The starting design is an 84-residue minibinder that rests two of its helices against a barstar family protein from Variovorax paradoxus.

Target sequence: MQANKMNMSEGVLIARKDDIQEVCEEKAKRGWKVFDMPSGISNKLEFFDAVRAVLPLDPPLHTDGENWDALNDSLWAGLHSLRIPGSIIVWRESDSLKNDFSSDFENALGVFNSIANTISDPKYGGGFSSHLIVFLVEN

Starting binder sequence: MSIQDKILEKVLNAVKQRGYPPEVEDEVRALHRELSKEYEEGKITAEDVADRLLEKVKKSGFPPHPERLNGVKARIDQAIKASQ

The predicted pose of the binder on its target:
């Protein structure tokens, strides 16, 4: 219904491959780290497998659970613990999840937006702030 | 689910996920019961409840990086704002 809401995200952006590459190269020069999610994630289990494999989770997530609150906690702490100015998550073919499991897709975006909106606030970072950008690659 | 239930749930989930001993969970539940009464009486805010619960966990001495719980407070604050 409201697929266009993610175009106005607070840290989640839809962007073309070429634009993403340019930003990633620029941010990498400034000490940012880039995390490439696997393409074609098509269900909740695959999404959680991907985040366990690719993203900095502190603590690691239990392999027998798909808990959004646990992911939000672990990813926030994992990203913050890197002690770098920012991180970029690149998510290609996110429509594979969105089209068939829109509730899980919205939950995933909710986690990313929650982190992006809070991890940069020094109130929560103990005097250190970091940034999160999530690119949904436009096909 | 009430805001007090959401606060307790988020703190307990963090405690469980990060491997705190079971007695820390019990202490959190006991403290939350007391703080919920003060909250209902208007003596403290929902943010105060979350701060005091997380301070209890941080003072338990497990695990060595208590700053990891700051993200939990951020999510609780977001939930409180959403409930307004």
């Amino acid at each position: 219904m409201q697929a266009n809401k993610m175009n106005m995200s607070e840290g989640v952006l839809i962007a073309r491959k070429d634009d993403i590459q340019e930003v990633c190269e620029e941010k990498a020069k400034r000490g940012w780290k880039v995390f490439d999610m696997p393409s074609g994630i098509s269900n909740k289990l695959e999404f959680f497998d991907a985040v366990r494999a690719v993203l900095p989770l502190d603590p690691p997530l239990h392999t027998d659970g798909e808990n959004w609150d646990a992911l939000n906690d672990s990813l926030w702490a994992g990203l913050h613990s890197l002690r770098i100015p920012g991180s970029i998550i690149v998510w290609r073919e996110s429509d594979s999840l969105k089209n068939d499991f829109s509730s899980d897709f919205e939950n995933a975006l909710g986690v990313f937006n929650s982190i992006a909106n809070t991890i940069s606030d020094p109130k929560y970072g103990g005097g250190f702030s970091s940034h999160l950008i999530v690119f949904l690659v436009e096909n | 689910m009430s805001i007090q239930d959401k606060i307790l749930e988020k703190v307990l989930n963090a405690v469980k996920q990060r491997g705190y001993p079971p007695e820390v969970e019990d202490e959190v539940r006991a403290l939350h019961r007391e703080l919920s009464k003060e909250y209902e009486e208007g003596k403290i805010t929902a943010e105060d409840v979350a701060d005091r619960l997380l301070e209890k966990v941080k003072k338990s001495g497990f695990p060595p990086h208590p700053e990891r719980l700051n993200g939990v407070k951020a999510r609780i604050d977001q939930a409180i704002k959403a409930s307004q």

Binder helix 1 faces an acidic patch, where its Lys10 and Arg18 form salt bridges with target Asp69 and Asp73. Helix 4 touches the same patch and extends to target Trp76, Thr118, Lys123 and Tyr124.

All structures and binding effects here are computed, and only experiments could confirm them. Each trial makes one or two replacements in the reference, the best binder so far.

## Trial 1: Q17M

Binder Gln17, in helix 1, lies against target Pro59 and Ala70 and hydrogen-bonds to Asp73, Ser74 and the Ala70 backbone. With Q17M, predicted association with the target seems to hold. Methionine loses those bonds but touches target Pro59, Ala70 and Asp73, so packing may compensate. The reference is unchanged.

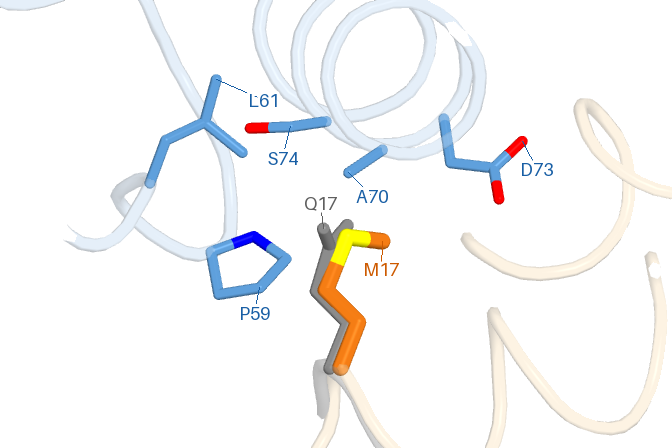
Q17M, with the old side chain gray, the new one orange, and target residues including Pro59, Ala70 and Asp73 blue. Dashes in these pictures mark polar contacts in a single prediction; some don't hold up in repeat predictions, and the text doesn't count them.

## Trial 2: Q17N

Q17N shortens the same hydrogen-bonding side chain by one carbon. The variant is predicted to be much like the reference and is not kept. Asparagine still bonds to target Asp73 and Ser74, which may suffice, although binder Arg75 loses its salt bridge to target Asp69.

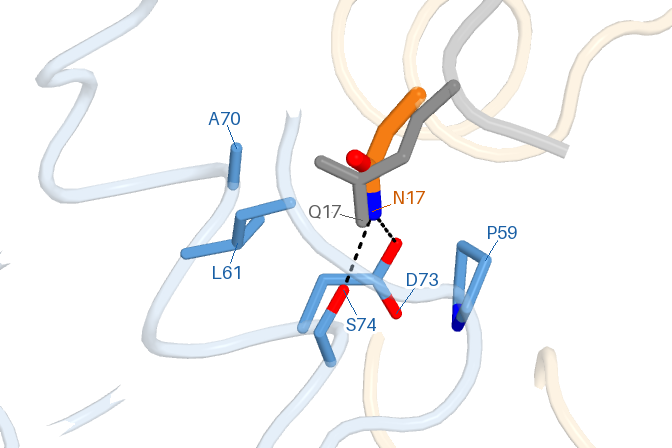
Q17N beside target Ala70, Asp73 and Ser74.

## Trial 3: N13I and G71W

Binder Asn13 hydrogen-bonds to target Asp69, while Gly71, in binder helix 4, only grazes target Trp76. The model estimates that N13I with G71W diminishes binding, so both are dropped. Isoleucine meets target Asp69 and Ala70, and tryptophan meets Trp76, Ala77 and His80, but binder Arg68 and Asn70 lose contacts. The cost could come from the missing bond to Asp69, from bulk displacing helix 4, or from both.

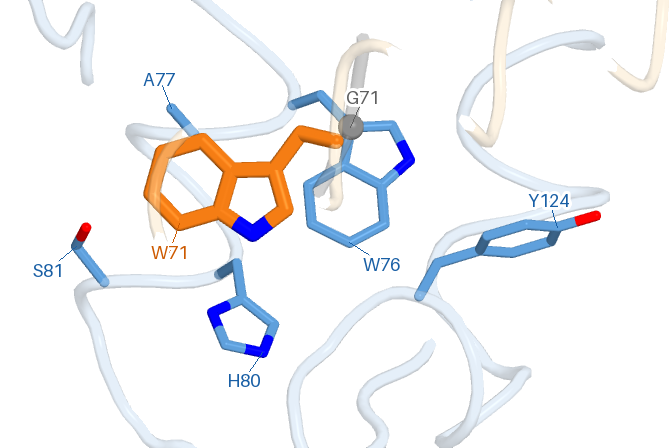
G71W near target Trp76, Ala77 and His80.

## Trial 4: G71R

G71R alone replaces that glycine beside target Trp76. Introducing it sharply lowers predicted affinity, and it is discarded. The binder cannot be placed reliably, leaving no contacts to interpret. Perhaps helix 4 lies too close to the target here to admit a long side chain.

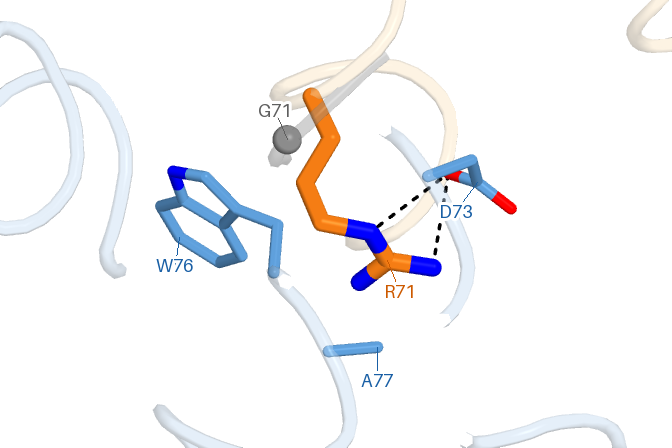
G71R with target Asp73, Trp76 and Ala77.

## Trial 5: Q17M and A74E

Q17M again replaces the glutamine bonded to target Asp73, while A74E changes a helix 4 alanine resting on target Thr118 and Tyr124. Set against the reference, this variant is predicted to bind far more weakly and is dropped. No dependable bound arrangement emerges. Since Q17M alone is neutral, suspicion falls on glutamate, which may force a charge into a snug site.

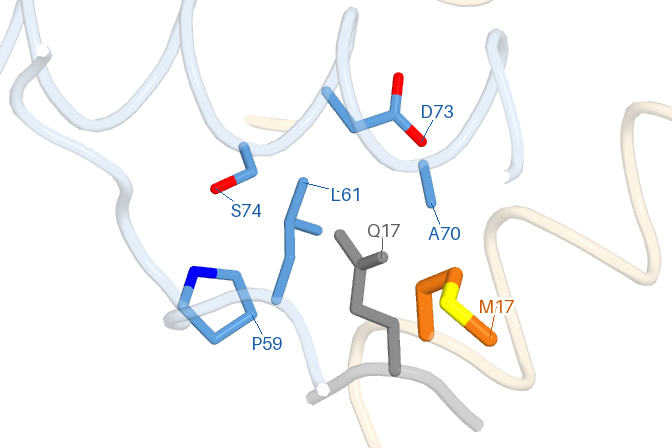
Q17M, one of the two replacements, with target Pro59, Ala70 and Asp73.

## Trial 6: A74S

A74S adds just a hydroxyl to the alanine facing target Thr118 and Tyr124. As a variant of the reference, it is a weaker binder in the model and is set aside. Serine keeps both contacts, though binder Arg68 leaves target Ala77. A hydroxyl partly removed from water without gaining a hydrogen bond could explain the penalty.

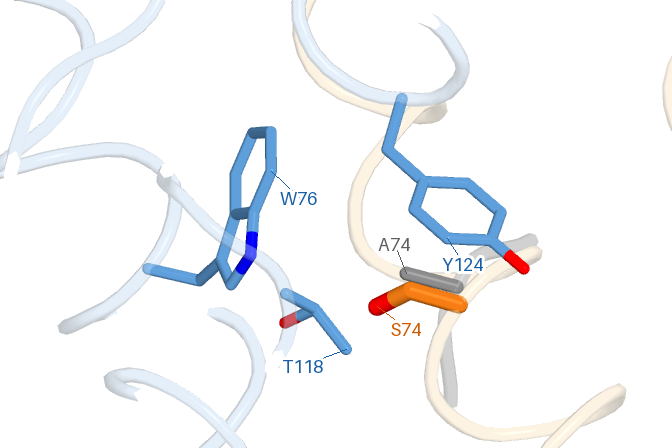
A74S beside target Thr118 and Tyr124.

## Trial 7: Q17N and P64D

Q17N shortens the amide bonded to target Asp73 and Ser74, and P64D replaces a binder loop proline with no lasting target contact. With both, predicted association seems to improve, and this design becomes the reference.

Binder Asn17 keeps those two bonds, and Asp64 makes no steady contact. Binder Glu67 gains a salt bridge to target Arg83, while binder Arg75 loses its bridge to target Asp69. Because Q17N alone is neutral, the loop replacement probably matters, by itself or in combination, perhaps by repositioning Glu67.

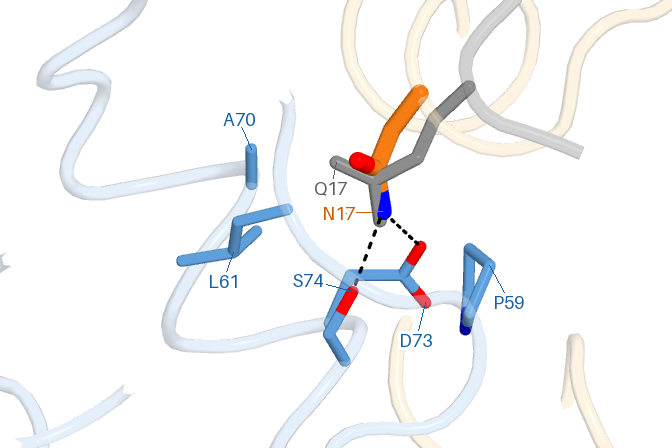
Q17N, one of the two replacements, with target Ala70, Asp73 and Ser74.

## Trial 8: R18N and A74V

R18N replaces an arginine that pairs with target Asp73, leans on Pro59 and bonds to the Asp58 backbone. A74V enlarges the alanine against target Thr118 and Tyr124. The prediction is for much looser binding than the reference, so neither is kept.

Binder Asn18 merely brushes target Pro59, and binder Asn17 loses its bond to target Asp73. Valine adds contact with target Trp76. Losing the arginine's network is a plausible cause, but crowding by valine cannot be separated from it.

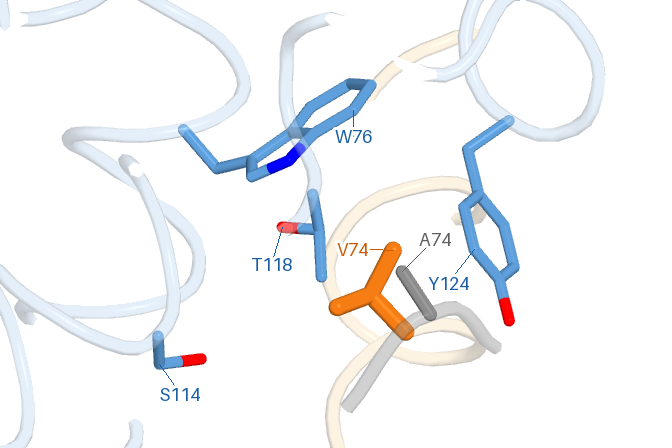
A74V among target Trp76, Thr118 and Tyr124.

## Trial 9: E9R and Q78R

Binder Glu9 sits near the like charge of target Asp69, and binder Gln78 bonds to target Ser114 and touches Thr118. The model estimates that E9R with Q78R leaves binding about the same, so the reference stays. Binder Arg9 finds no steady partner, while Arg78 lies against target Asn117 and Thr118. Relieved repulsion may offset a lost hydrogen bond, or neither may matter much.

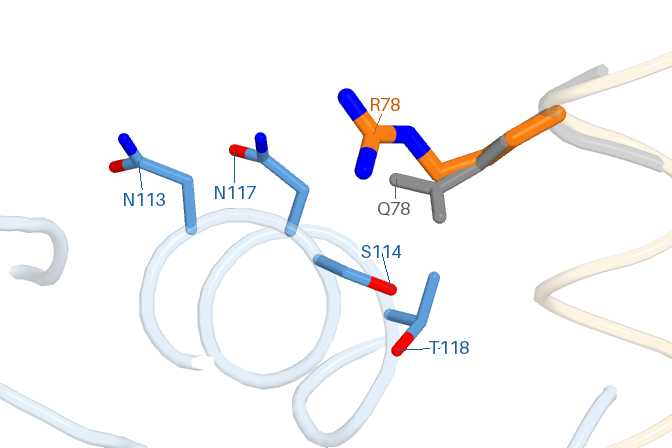
Q78R near target Ser114, Asn117 and Thr118.

## Trial 10: N17W

Binder Asn17 touches target Ala70 and bonds to Asp73 and Ser74. Introducing N17W keeps predicted affinity about level, and asparagine stays. Tryptophan spreads over those residues plus target Pro59 and Leu61, still bonding to Asp73. Binder Asn13 loses its bond to target Asp69, possibly cancelling the benefit of broader contact.

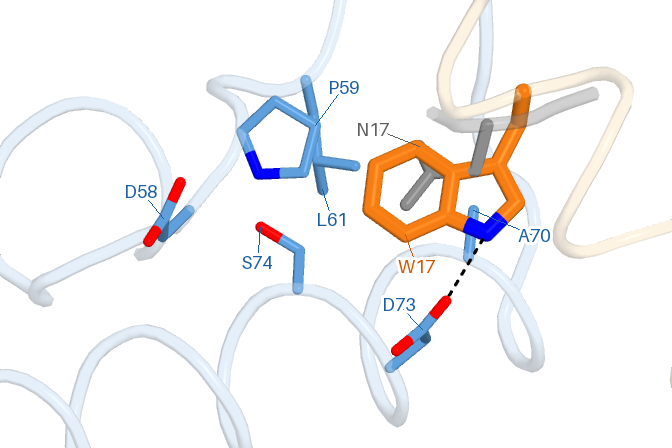
N17W with target Pro59, Leu61, Ala70, Asp73 and Ser74.

## Trial 11: A14L

A14L enlarges a helix 1 alanine that scarcely reaches target Asp73. Set against the reference, the variant is an equivalent binder in the model and is not adopted. Leucine makes no closer contact, suggesting that its extra bulk lies outside the interface.

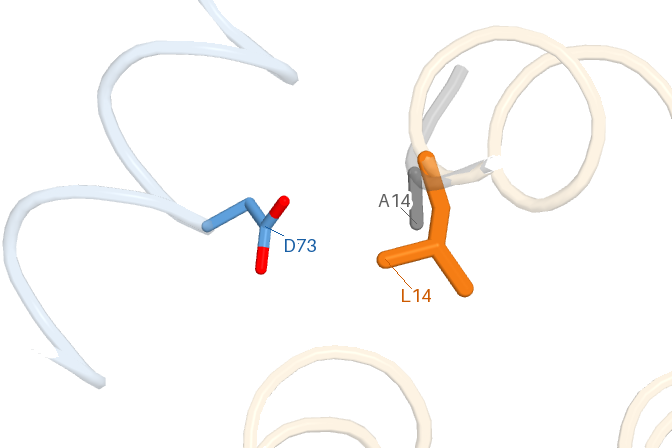
A14L near target Asp73.

## Trial 12: R68V

Binder Arg68, in helix 4, forms a salt bridge with target Asp58 and touches Ala77. The R68V variant is expected to bind about as well as the reference, which stands. Valine loses the bridge and only skims Ala77, so the arginine's contacts apparently bring little net benefit.

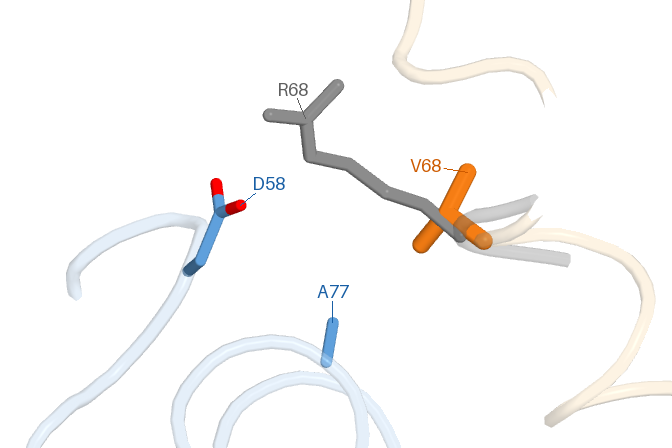
R68V with target Asp58 and Ala77.

## Trial 13: N17S

N17S shortens the residue bonded to target Asp73 and Ser74. With it, predicted association seems to deteriorate, so asparagine remains. Serine makes neither bond and hardly meets the target, probably because it is too short.

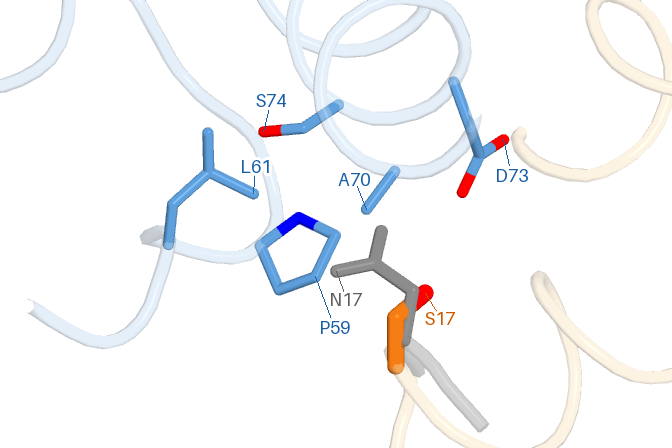
N17S near target Pro59, Ala70, Asp73 and Ser74.

## Trial 14: N70W and G71M

N70W replaces a helix 4 asparagine that contacts target Trp76 and Tyr124 and bonds to the latter's backbone. G71M replaces the adjacent glycine near Trp76. Computed binding is far looser than the reference, and the pair is discarded.

Tryptophan lies on target Tyr124, Gly125 and Gly126 without the backbone bond, and methionine presses on Trp76. Binder Arg18 loses its bond to target Asp58, and binder Glu67 its bridge to target Arg83, suggesting a shifted fit. Either replacement could be responsible, although every variant that enlarges Gly71 so far fares worse.

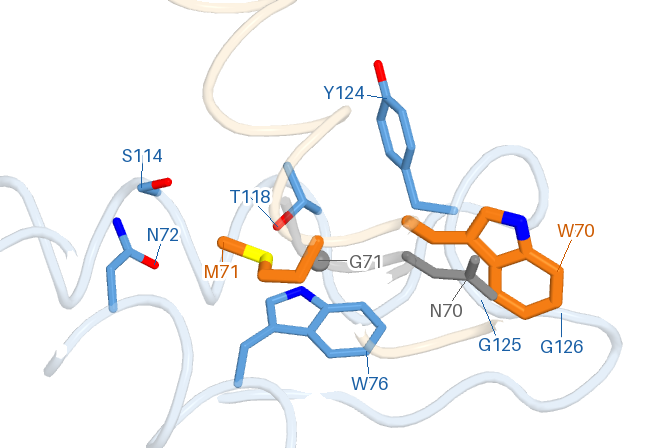
N70W and G71M with target Trp76, Tyr124, Gly125 and Gly126.

## Trial 15: R68K

R68K keeps a positive charge at the position touching target Asp58 and Ala77. The model estimates that it boosts binding, and it joins the reference. Lysine makes the same contacts, including the salt bridge, so these do not explain the gain. Given that valine matches arginine, lysine may simply form the bridge at a lower cost.

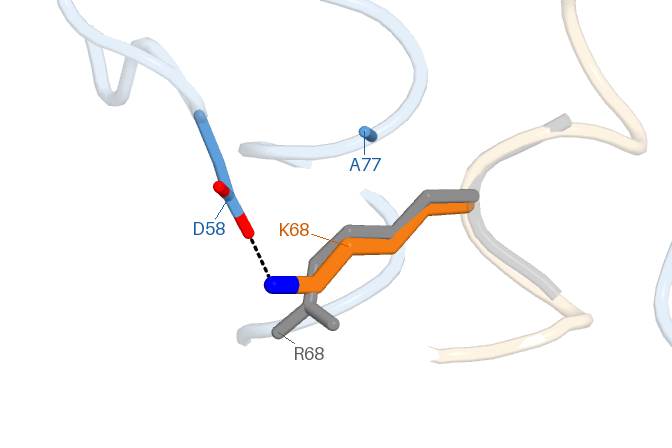
R68K with target Asp58 and Ala77.

## Trial 16: N17V

N17V puts a branched, nonpolar side chain in place of the amide bonded to target Asp73 and Ser74. Introducing it lowers predicted affinity, and it is dropped. Valine touches only target Pro59 and Ala70, while binder Asn13 and Asn70 each lose a contact. Reach may be what counts here: glutamine, asparagine, methionine and tryptophan all engage target Asp73, whereas serine and valine fall short.

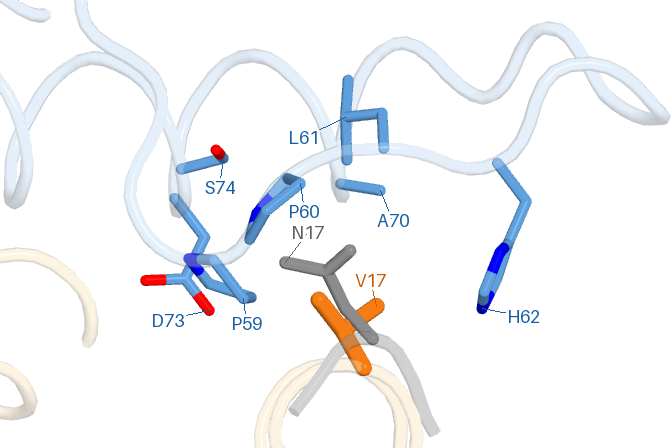
N17V with target Pro59, Ala70, Asp73 and Ser74.

## Trial 17: R75N

R75N replaces a helix 4 arginine that now only rests against target Asn72. Set against the reference, the variant is predicted to bind more strongly and is carried forward. Asparagine hydrogen-bonds to target Asn72 and Ser114, while binder Gln78 moves its bond from target Ser114 to Asn117. A compact amide probably suits this neutral, polar site better than an unpaired charge, even though binder Lys73 now approaches target Lys123.

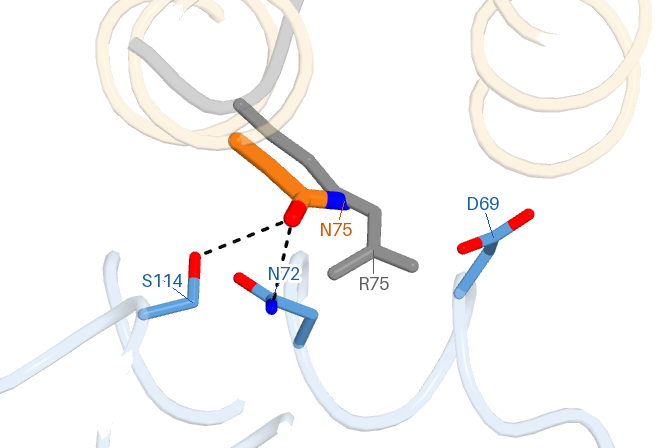
R75N with target Asp69, Asn72 and Ser114.

## What this target wants

The best design carries Q17N, P64D, R68K and R75N. It is predicted to bind far better than the starting design, with a confidently modelled interface.

Final binder sequence: MSIQDKILEKVLNAVKNRGYPPEVEDEVRALHRELSKEYEEGKITAEDVADRLLEKVKKSGFPDHPEKLNGVKANIDQAIKASQ

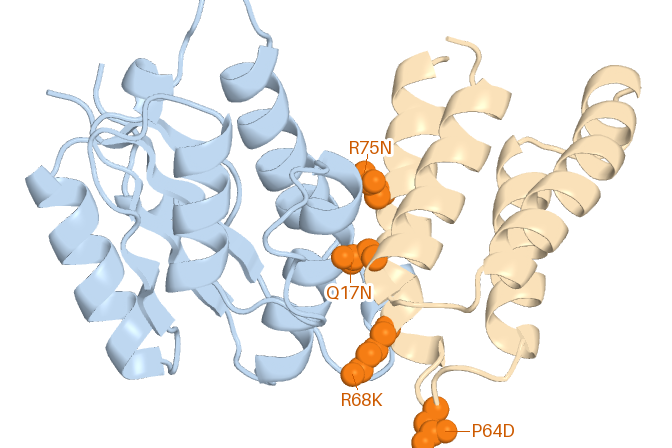
The final complex, with the target pale blue, the binder pale orange and the side chains that differ from the start as orange spheres.

On binder helix 1, the predictions favor partners for the acidic patch. Lys10 and Asn13 meet target Asp69, and Arg18 meets target Asp73, though none of the three is tested alone. Position 17 accepts varied chemistry provided it engages Asp73, so serine and valine are best avoided.

On binder helix 4, they favor lysine at 68 opposite target Asp58 and asparagine at 75 between target Asn72 and Ser114. Binder Asn70 and Asp77 remain as hydrogen-bonding partners of target Tyr124. In the preceding binder loop, aspartate at 64 is favored alongside Asn17, apparently through an indirect effect.

The predictions also favor keeping binder Gly71 and Ala74, where helix 4 passes target Trp76, Thr118 and Tyr124. Bulk at 71 and polar or larger side chains at 74 appear only in designs with weaker computed binding, even when they add contacts.